# Mutating a minibinder against a Myxococcota prolyl isomerase

The target is a peptidyl-prolyl cis-trans isomerase from Myxococcota, a type of enzyme that speeds rotation around the peptide bond preceding proline. Its site includes a hydrophobic pocket lined by F15, I44, L48 and F71, a strand running from G96 to E102, and a histidine-rich tail.

Target sequence: MSQSIAEGMVVGYRFTMIRREDGEELGGSPDGETDFYLHGAENIPPGLEAGLEGHKVGDKFQIDVDAAEGFGDRQDIEPIQVERSQFGEGDELEVGASVVAESDDGEPFLLFVVDFDDDKVVLDPNHPLAGVDLRFDVEVVSVRDATESEREHGHPHEGHHHHDH

Starting binder, 91 residues: QKEEKGDIKRLVYFNPKKEKQYFNNPSEELKEFAEVLMKYFEIAFLKEYDRTEEEKEKIYEKVEELIENPLFREIFKSLKYNIFYLRYLKR

Here is the predicted structure of the unmutated complex.
């Protein structure tokens, strides 16, 4: 009857994301909403996905996720400042947004916006939650096999367009 | 900015003008990678625009081509995790 969460399944769940150091709630599922992910497709942080493996509909539990399996360990690398004009016209910057750049060797790498004004943008190689140990309080709401299309596309097709007026 | 279903957490690619380049000049491949991934994330995790199934399939195919490069594959993975963060962070 109830399937256990495994690779290739679409999982509906609810969660709260908490910083373990001080117990601060950082975010989570919007009130009354079920969120969906494709298990095995890197849709959610690796430690969270690992902790959900094998669980069934109706399970409620905690998952501790160390930084290395969350948003990464924090590295001792200084942020970079660039001129705001280096971004395309019409781009809307947001703290926490990702920027893909190239190294001197032509290799791509990822940066995160940590601050900006009309003149400058501050970019950090560390994710905003790098070095942060997390706890997820979770409830499993649904589990089903993914369709071939969902597996090929790497994401569930549920819950992306809900219209509330 | 407040938008009901259109609250978009944008992936911003870095594409500076040549004469103002602080980093290496981005290759056309990097520009395409960033643009294609923005479209993919809009479809998959953020907000589905009015795209036909044919247009979506082209985007998926292009992602598959780009992530054959291991460096792009790792960045793609990291971007998916950041999209999770942006979607669920308390505001």
């Amino acid at each position: 009857m109830s399937q256990s969460i495994a690779e290739g399944m679409v999982v509906g769940y609810r969660f709260t994301m908490i910083r373990r150091e001080d117990g601060e709630e950082l975010g989570g599922s919007p009130d009354g909403e079920t969120d969906f992910y494709l298990h095995g497709a890197e849709n959610i942080p690796p430690g969270l996905e690992a902790g959900l493996e094998g669980h069934k509909v109706g399970d409620k539990f905690q998952i501790d996720v160390d930084a290395a399996e969350g948003f990464g360990d924090r590295q001792d690398i200084e942020p970079i400042q660039v001129e705001r004009s280096q971004f395309g016209e019409g781009d809307e910057l947001e703290v926490g947004a990702s920027v893909v750049a190239e190294s001197d060797d032509g290799e791509p790498f990822l940066l995160f916006v940590v601050d900006f004004d009309d003149d400058k943008v501050v970019l950090d190689p560390n994710h905003p939650l790098a070095g942060v140990d997390l706890r997820f309080d979770v409830e499993v709401v649904s589990v089903r096999d993914a369709t071939e299309s969902e597996r090929e596309h790497g994401h569930p097709h549920e819950g992306h367009h809900h219209h509330d007026h | 900015q407040k938008e009901e279903k259109g609250d978009i957490k944008r992936l911003v690619y870095f594409n500076p003008k040549k004469e103002k380049q602080y980093f290496n000049n981005p290759s056309e491949e990097l520009k395409e990678f960033a643009e294609v991934l923005m479209k993919y994330f809009e479809i998959a995790f953020l907000k589905e625009y009015d795209r036909t199934e044919e247009e979506k399939e082209k985007i998926y195919e292009k992602v598959e081509e780009l992530i054959e490069n291991p460096l792009f594959r790792e960045i793609f993975k990291s971007l998916k995790y950041n999209i999770f963060y942006l979607r669920y962070l308390k505001r």

Every structure and binding outcome here is a computed prediction, with no experiment behind it. Each trial is compared with the parent, the best design so far.

## Trial 1: F14M/E48I

Binder F14 rests on target F87 and V99, while E48 grazes target H161. Predicted binding is essentially unchanged. M14 pairs its backbone with target S98 and packs on S98 and V100, perhaps an even trade. I48 makes no lasting contact. The starting design stays the parent.

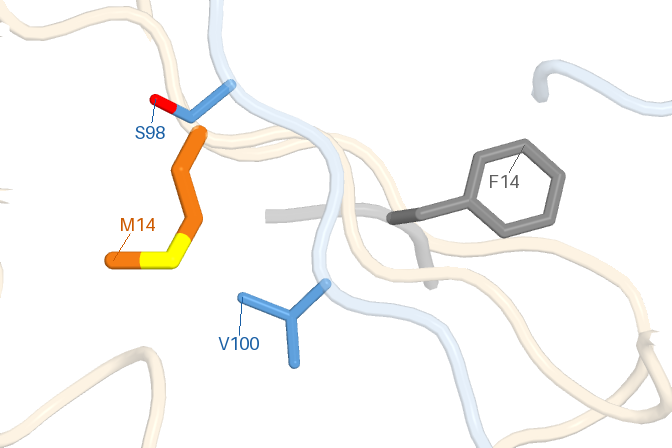
F14M near target S98 and V100, with the old binder overlaid on the new pose, the old side chain gray, the new orange and target residues blue. Each close-up shows one of several predicted models, with close polar atoms joined by dashes; the text counts only contacts that most of the models share.

## Trial 2: A44G/E64K

Binder A44 packs on target H155, and E64 brushes target E152. The pair is expected to make little difference and is dropped. G44 loses that packing but keeps a backbone hydrogen bond to target H160, while K64 forms a salt bridge with E152. These effects may cancel, or both may be small.

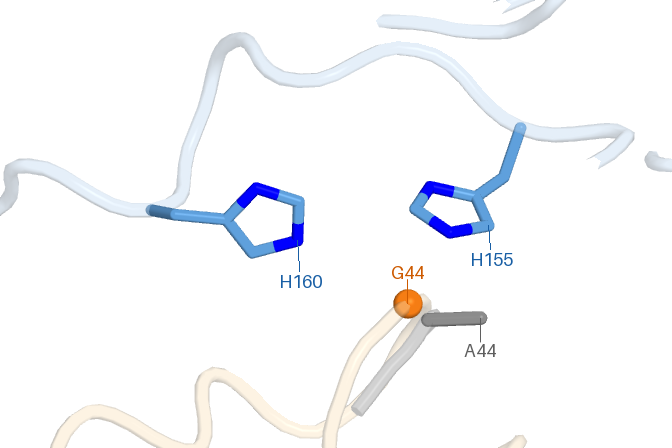
A44G beside target H155 and H160.

## Trial 3: K5R/L30I/L46I

Of these binder residues, only L30 touches the target, at V100 and E102. The prediction hardly moves, and the parent stays. I30 exchanges target V100 for P108, suggesting that either aliphatic shape fits.

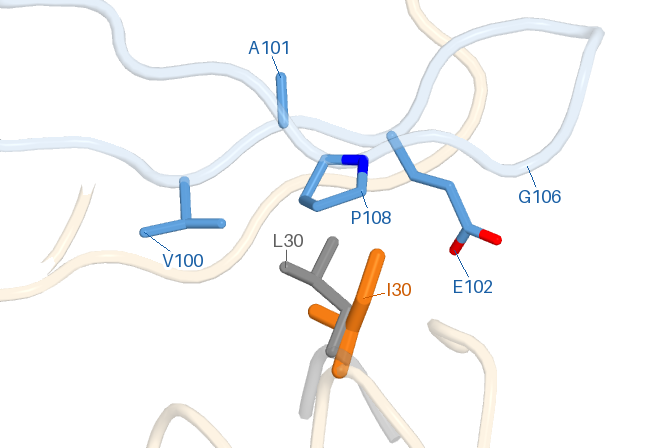
L30I among target V100, E102 and P108.

## Trial 4: Y22F/P26A

Binder Y22 skims target Q81, V82 and Q86, and P26 skims E102. Neither help nor harm is expected, so both mutations are left behind. F22 settles against target F87 and D91 to no apparent advantage, and A26 has no regular partner.

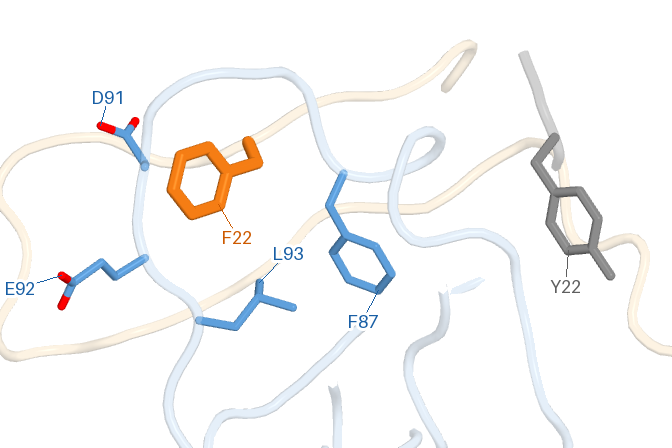
Y22F near target F87 and D91, with the old binder overlaid on the new pose.

## Trial 5: E4S/E19F

Neither binder glutamate, E4 in a loop or E19 in the second strand, has a stable target contact. The pair is expected to help and becomes the parent.

S4 only grazes target I80 and F19 has no partner, but the pose shifts. Binder I8 gains a backbone hydrogen bond to target Q86, binder R10 packs on E102, and binder Y13 reaches V113. Removing negative charge near an acidic target might favor this arrangement, though neither mutation can be credited alone.

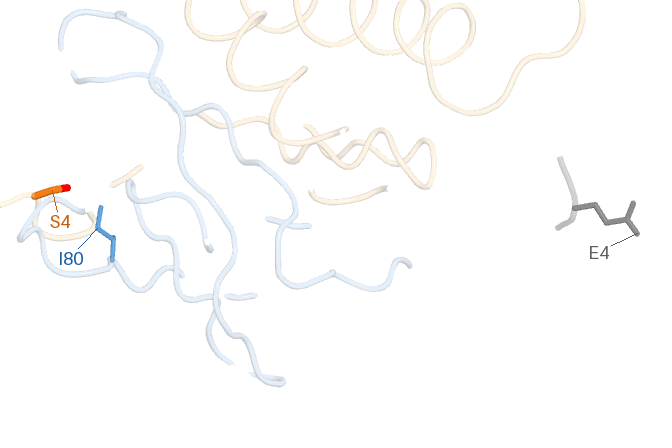
E4S near target I80, with the old binder overlaid on the new pose.

## Trial 6: L11N/V12I/Y13F

In the binder's first strand, L11 packs on target F87, V99 and A101, and V12 pairs with the backbone of V100. Binder Y13 lies against target F87, L93, A97 and V113 and hydrogen-bonds to the E94 backbone.

These mutations are expected to hurt and are discarded. N11 retains only A101, F13 loses the hydrogen bond, and I12 keeps its pairing. Binder R10 also loses its backbone bond with target E102. A polar asparagine on a greasy patch and the missing tyrosine hydroxyl are both plausible causes.

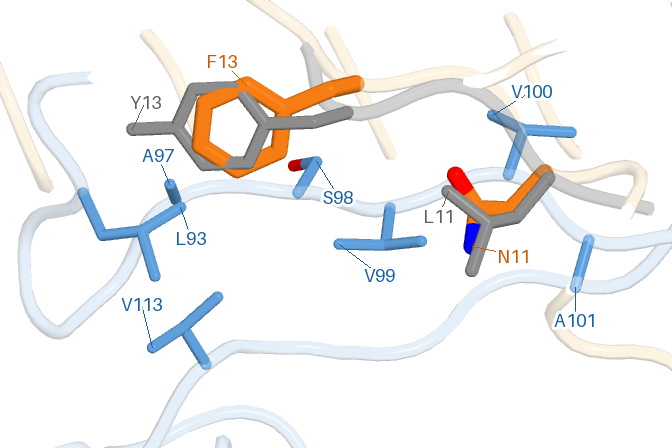
L11N and Y13F near target L93, A97, V99 and A101.

## Trial 7: L11F/Y49E/F84W

Binder L11 sits on target F87, V99 and A101, and Y49 has no steady partner. F84, in the binder's third helix, occupies the hydrophobic pocket. The set is expected to help, and all three mutations enter the parent.

F11 adds target Q86 to its contacts. W84 adds target M17 and a hydrogen bond to target Y13, while E49 stays clear. Larger aromatics may fill the site better, but their contributions are not separated here.

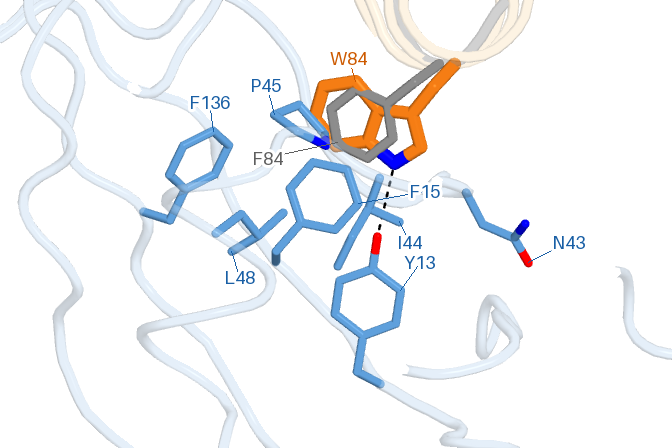
F84W among target Y13, F15, I44, P45, L48 and F136.

## Trial 8: N15M/K47G/Y88H

Binder N15 hydrogen-bonds to target E94 and the E92 backbone, and K47 brushes H160. Binder Y88 packs on target F15, G28, P30 and D35, with hydrogen bonds to G28 and D35.

This combination is expected to hurt, so the parent stands. H88 keeps all but the P30 contact, and G47 still brushes H160. M15 loses both bonds, making the missing amide a likely cause.

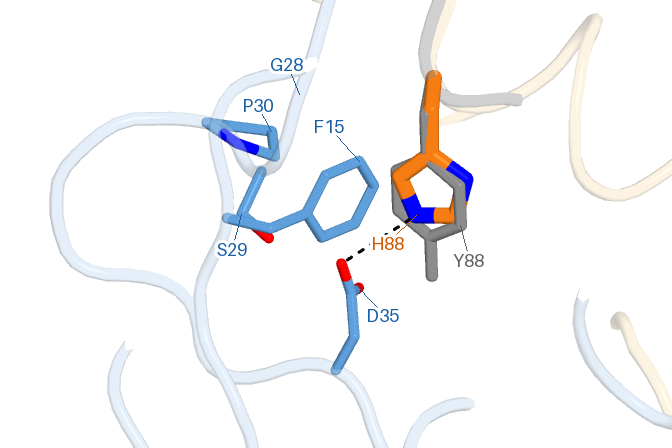
Y88H beside target F15, G28, P30 and D35.

## Trial 9: W84F/Y88H

Binder W84 fills the pocket and bonds to target Y13, while Y88 lies by target G28 and D35. Predicted binding holds level, and the parent is retained. F84 gives up target Y13 and M17, and H88 gives up P30. The tryptophan's extra contacts look dispensable, which makes L11F a likelier source of the gain in trial 7.

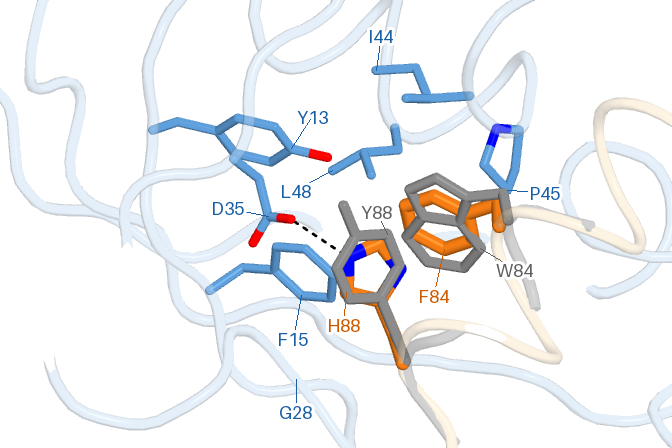
W84F and Y88H near target Y13, F15, G28, D35 and I44.

## Trial 10: E3Y/L71K/Y88H

Binder E3 has no steady contact, L71 packs on target E107 and P108, and Y88 bonds to G28 and D35. No real change is expected, and nothing carries forward. Y3 finds no partner and H88 keeps both bonds. K71 preserves the leucine's contacts, probably through its hydrocarbon stem.

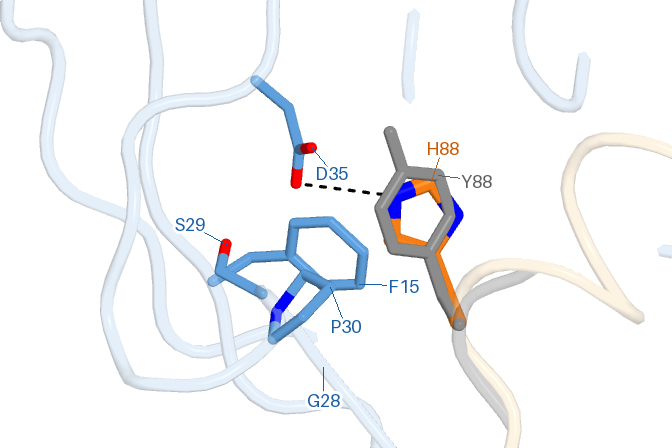
Y88H near target G28, S29, P30 and D35.

## Trial 11: E3Y/E65K

Binder E3 and E65 both lack stable target contacts. The result is a predicted tie, leaving the parent in place. Y3 now packs on target P79, Q81 and V122, while K65 stays free. Binder I8 loses target F109 and L111, so the flexible N-terminus may just be swapping footholds.

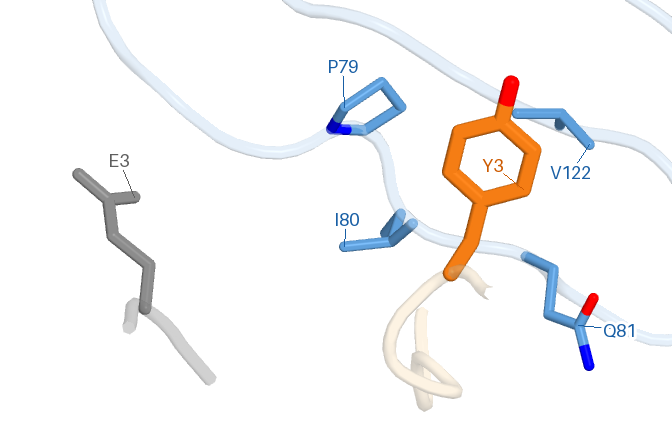
E3Y near target P79, Q81 and V122, with the old binder overlaid on the new pose.

## Trial 12: K47G/W84F/L89I

Binder K47 grazes target H160, W84 sits in the pocket, and L89 skims target L26 and G27. The effect is expected to be neutral, and the set is dropped. G47 loses touch, F84 keeps the core pocket contacts, and I89 packs on L26. With K47G and Y88H each tolerated elsewhere, N15M becomes the main suspect in trial 8.

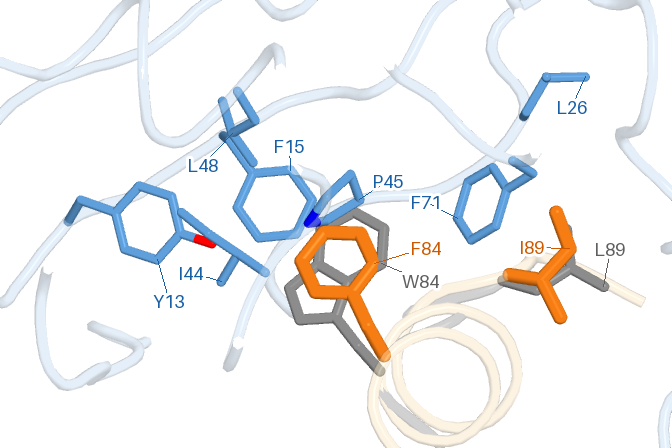
W84F and L89I near target F15, L26, I44 and L48.

## Trial 13: K18Y/P26R/R91Y

Binder K18 lightly touches target D91 and E92, P26 brushes E102, and R91 has no regular partner. These mutations are expected to hurt badly and are rejected.

Y18 and R26 make no lasting contacts, and Y91 only grazes target E94. Binder N15 and K17 lose their hydrogen bond and salt bridge to E94. That disruption may contribute, but the mutated residues' own contacts do not explain so large a drop.

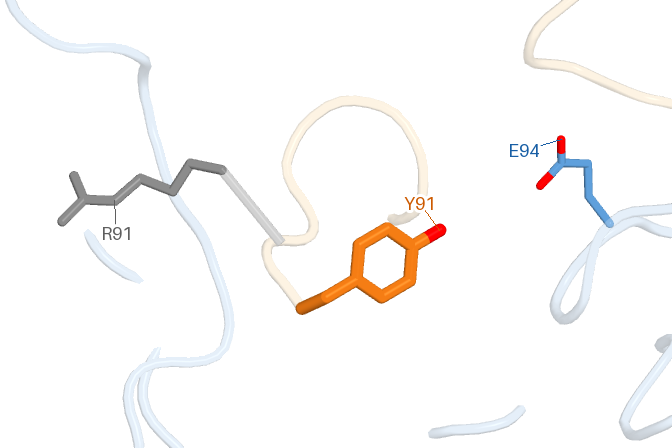
R91Y near target E94, with the old binder overlaid on the new pose.

## Trial 14: F14Y/N82R/L89Q

Binder F14 pairs with target S98 and packs on V100, while L89 skims L26 and G27. Binder N82 hydrogen-bonds to target S98, H127 and the G96 backbone.

A large loss of binding is predicted, so the parent remains. Y14 keeps its backbone pairing but leaves V100, and Q89 changes little. R82 loses the bonds to S98 and H127. Arginine may be too long for a network that suits a compact amide, though it is not tested alone.

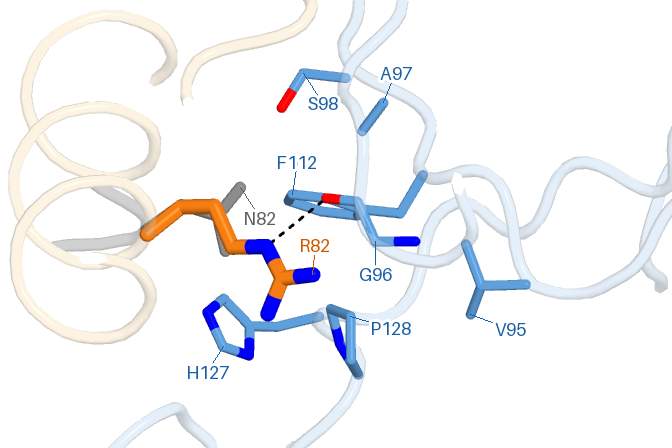
N82R among target G96, S98, F112, H127 and P128.

## Trial 15: E3D/L71F/Y88W

Binder E3 is unengaged, L71 rests on target E107 and P108, and Y88 bonds to G28 and D35. Predicted binding is about the same, and none is kept. D3 stays free, and binder F71 matches the leucine's contacts. W88 trades the D35 hydrogen bond for packing on target S29 and E33, suggesting room for several kinds of ring.

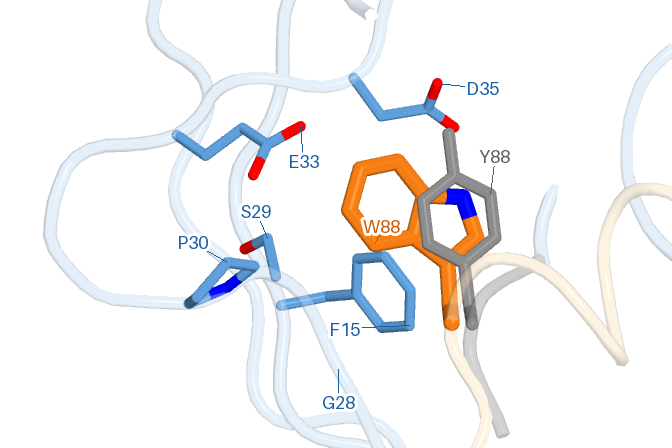
W88, from Y88W, near target G28, S29, E33 and D35.

## Trial 16: R10M/E42F

Binder R10 packs on target E102 and pairs with its backbone. Binder E42, in the first helix, has no steady contact. The pair is expected to hurt considerably and is discarded.

M10 loses E102 and only grazes target V100 and A101, while F42 finds no partner. Losing a positive charge beside the glutamate may loosen the strand pairing, although an indirect effect of E42F is also possible.

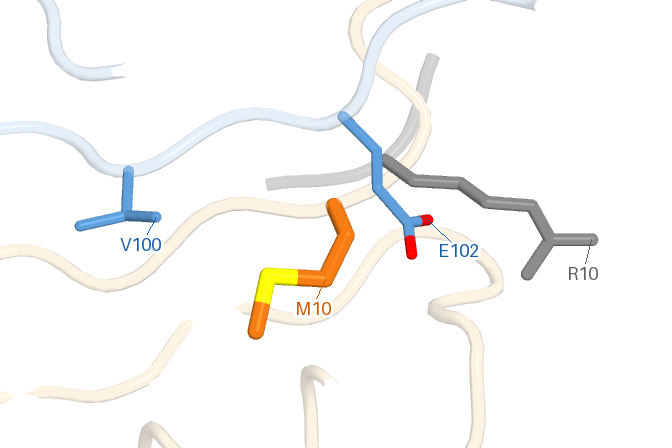
R10M near target V100 and E102.

## What this target wants

The best design by prediction comes from trial 7 and carries E4S/L11F/E19F/Y49E/F84W. Its interface is modelled with confidence.

Final binder: QKESKGDIKRFVYFNPKKFKQYFNNPSEELKEFAEVLMKYFEIAFLKEEDRTEEEKEKIYEKVEELIENPLFREIFKSLKYNIWYLRYLKR

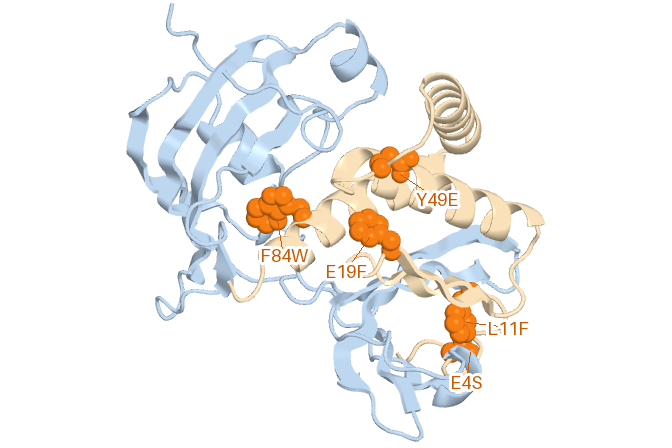
The final complex, with the target pale blue, the binder pale orange and side chains that differ from the start as orange spheres.

The predictions favor a binder strand paired with target S98, V100 and E102. Along it, they favor arginine at binder position 10, a large hydrophobe at 11 against target F87 and V99, and tyrosine at 13. Binder N15 and K17 supply polar partners for target E92 and E94.

On the binder's third helix, they favor phenylalanine or tryptophan at 84 in the pocket and a compact hydrogen-bonding asparagine at 82. Position 88 accepts tyrosine, histidine or tryptophan, and 71 tolerates leucine, lysine or phenylalanine.

The changes to avoid, all inferred from grouped mutations, are a polar residue at binder position 11, a bulky one at 82, and anything that loosens the hold on target E94 or E102. Extra contacts at the fringe bring little predicted benefit.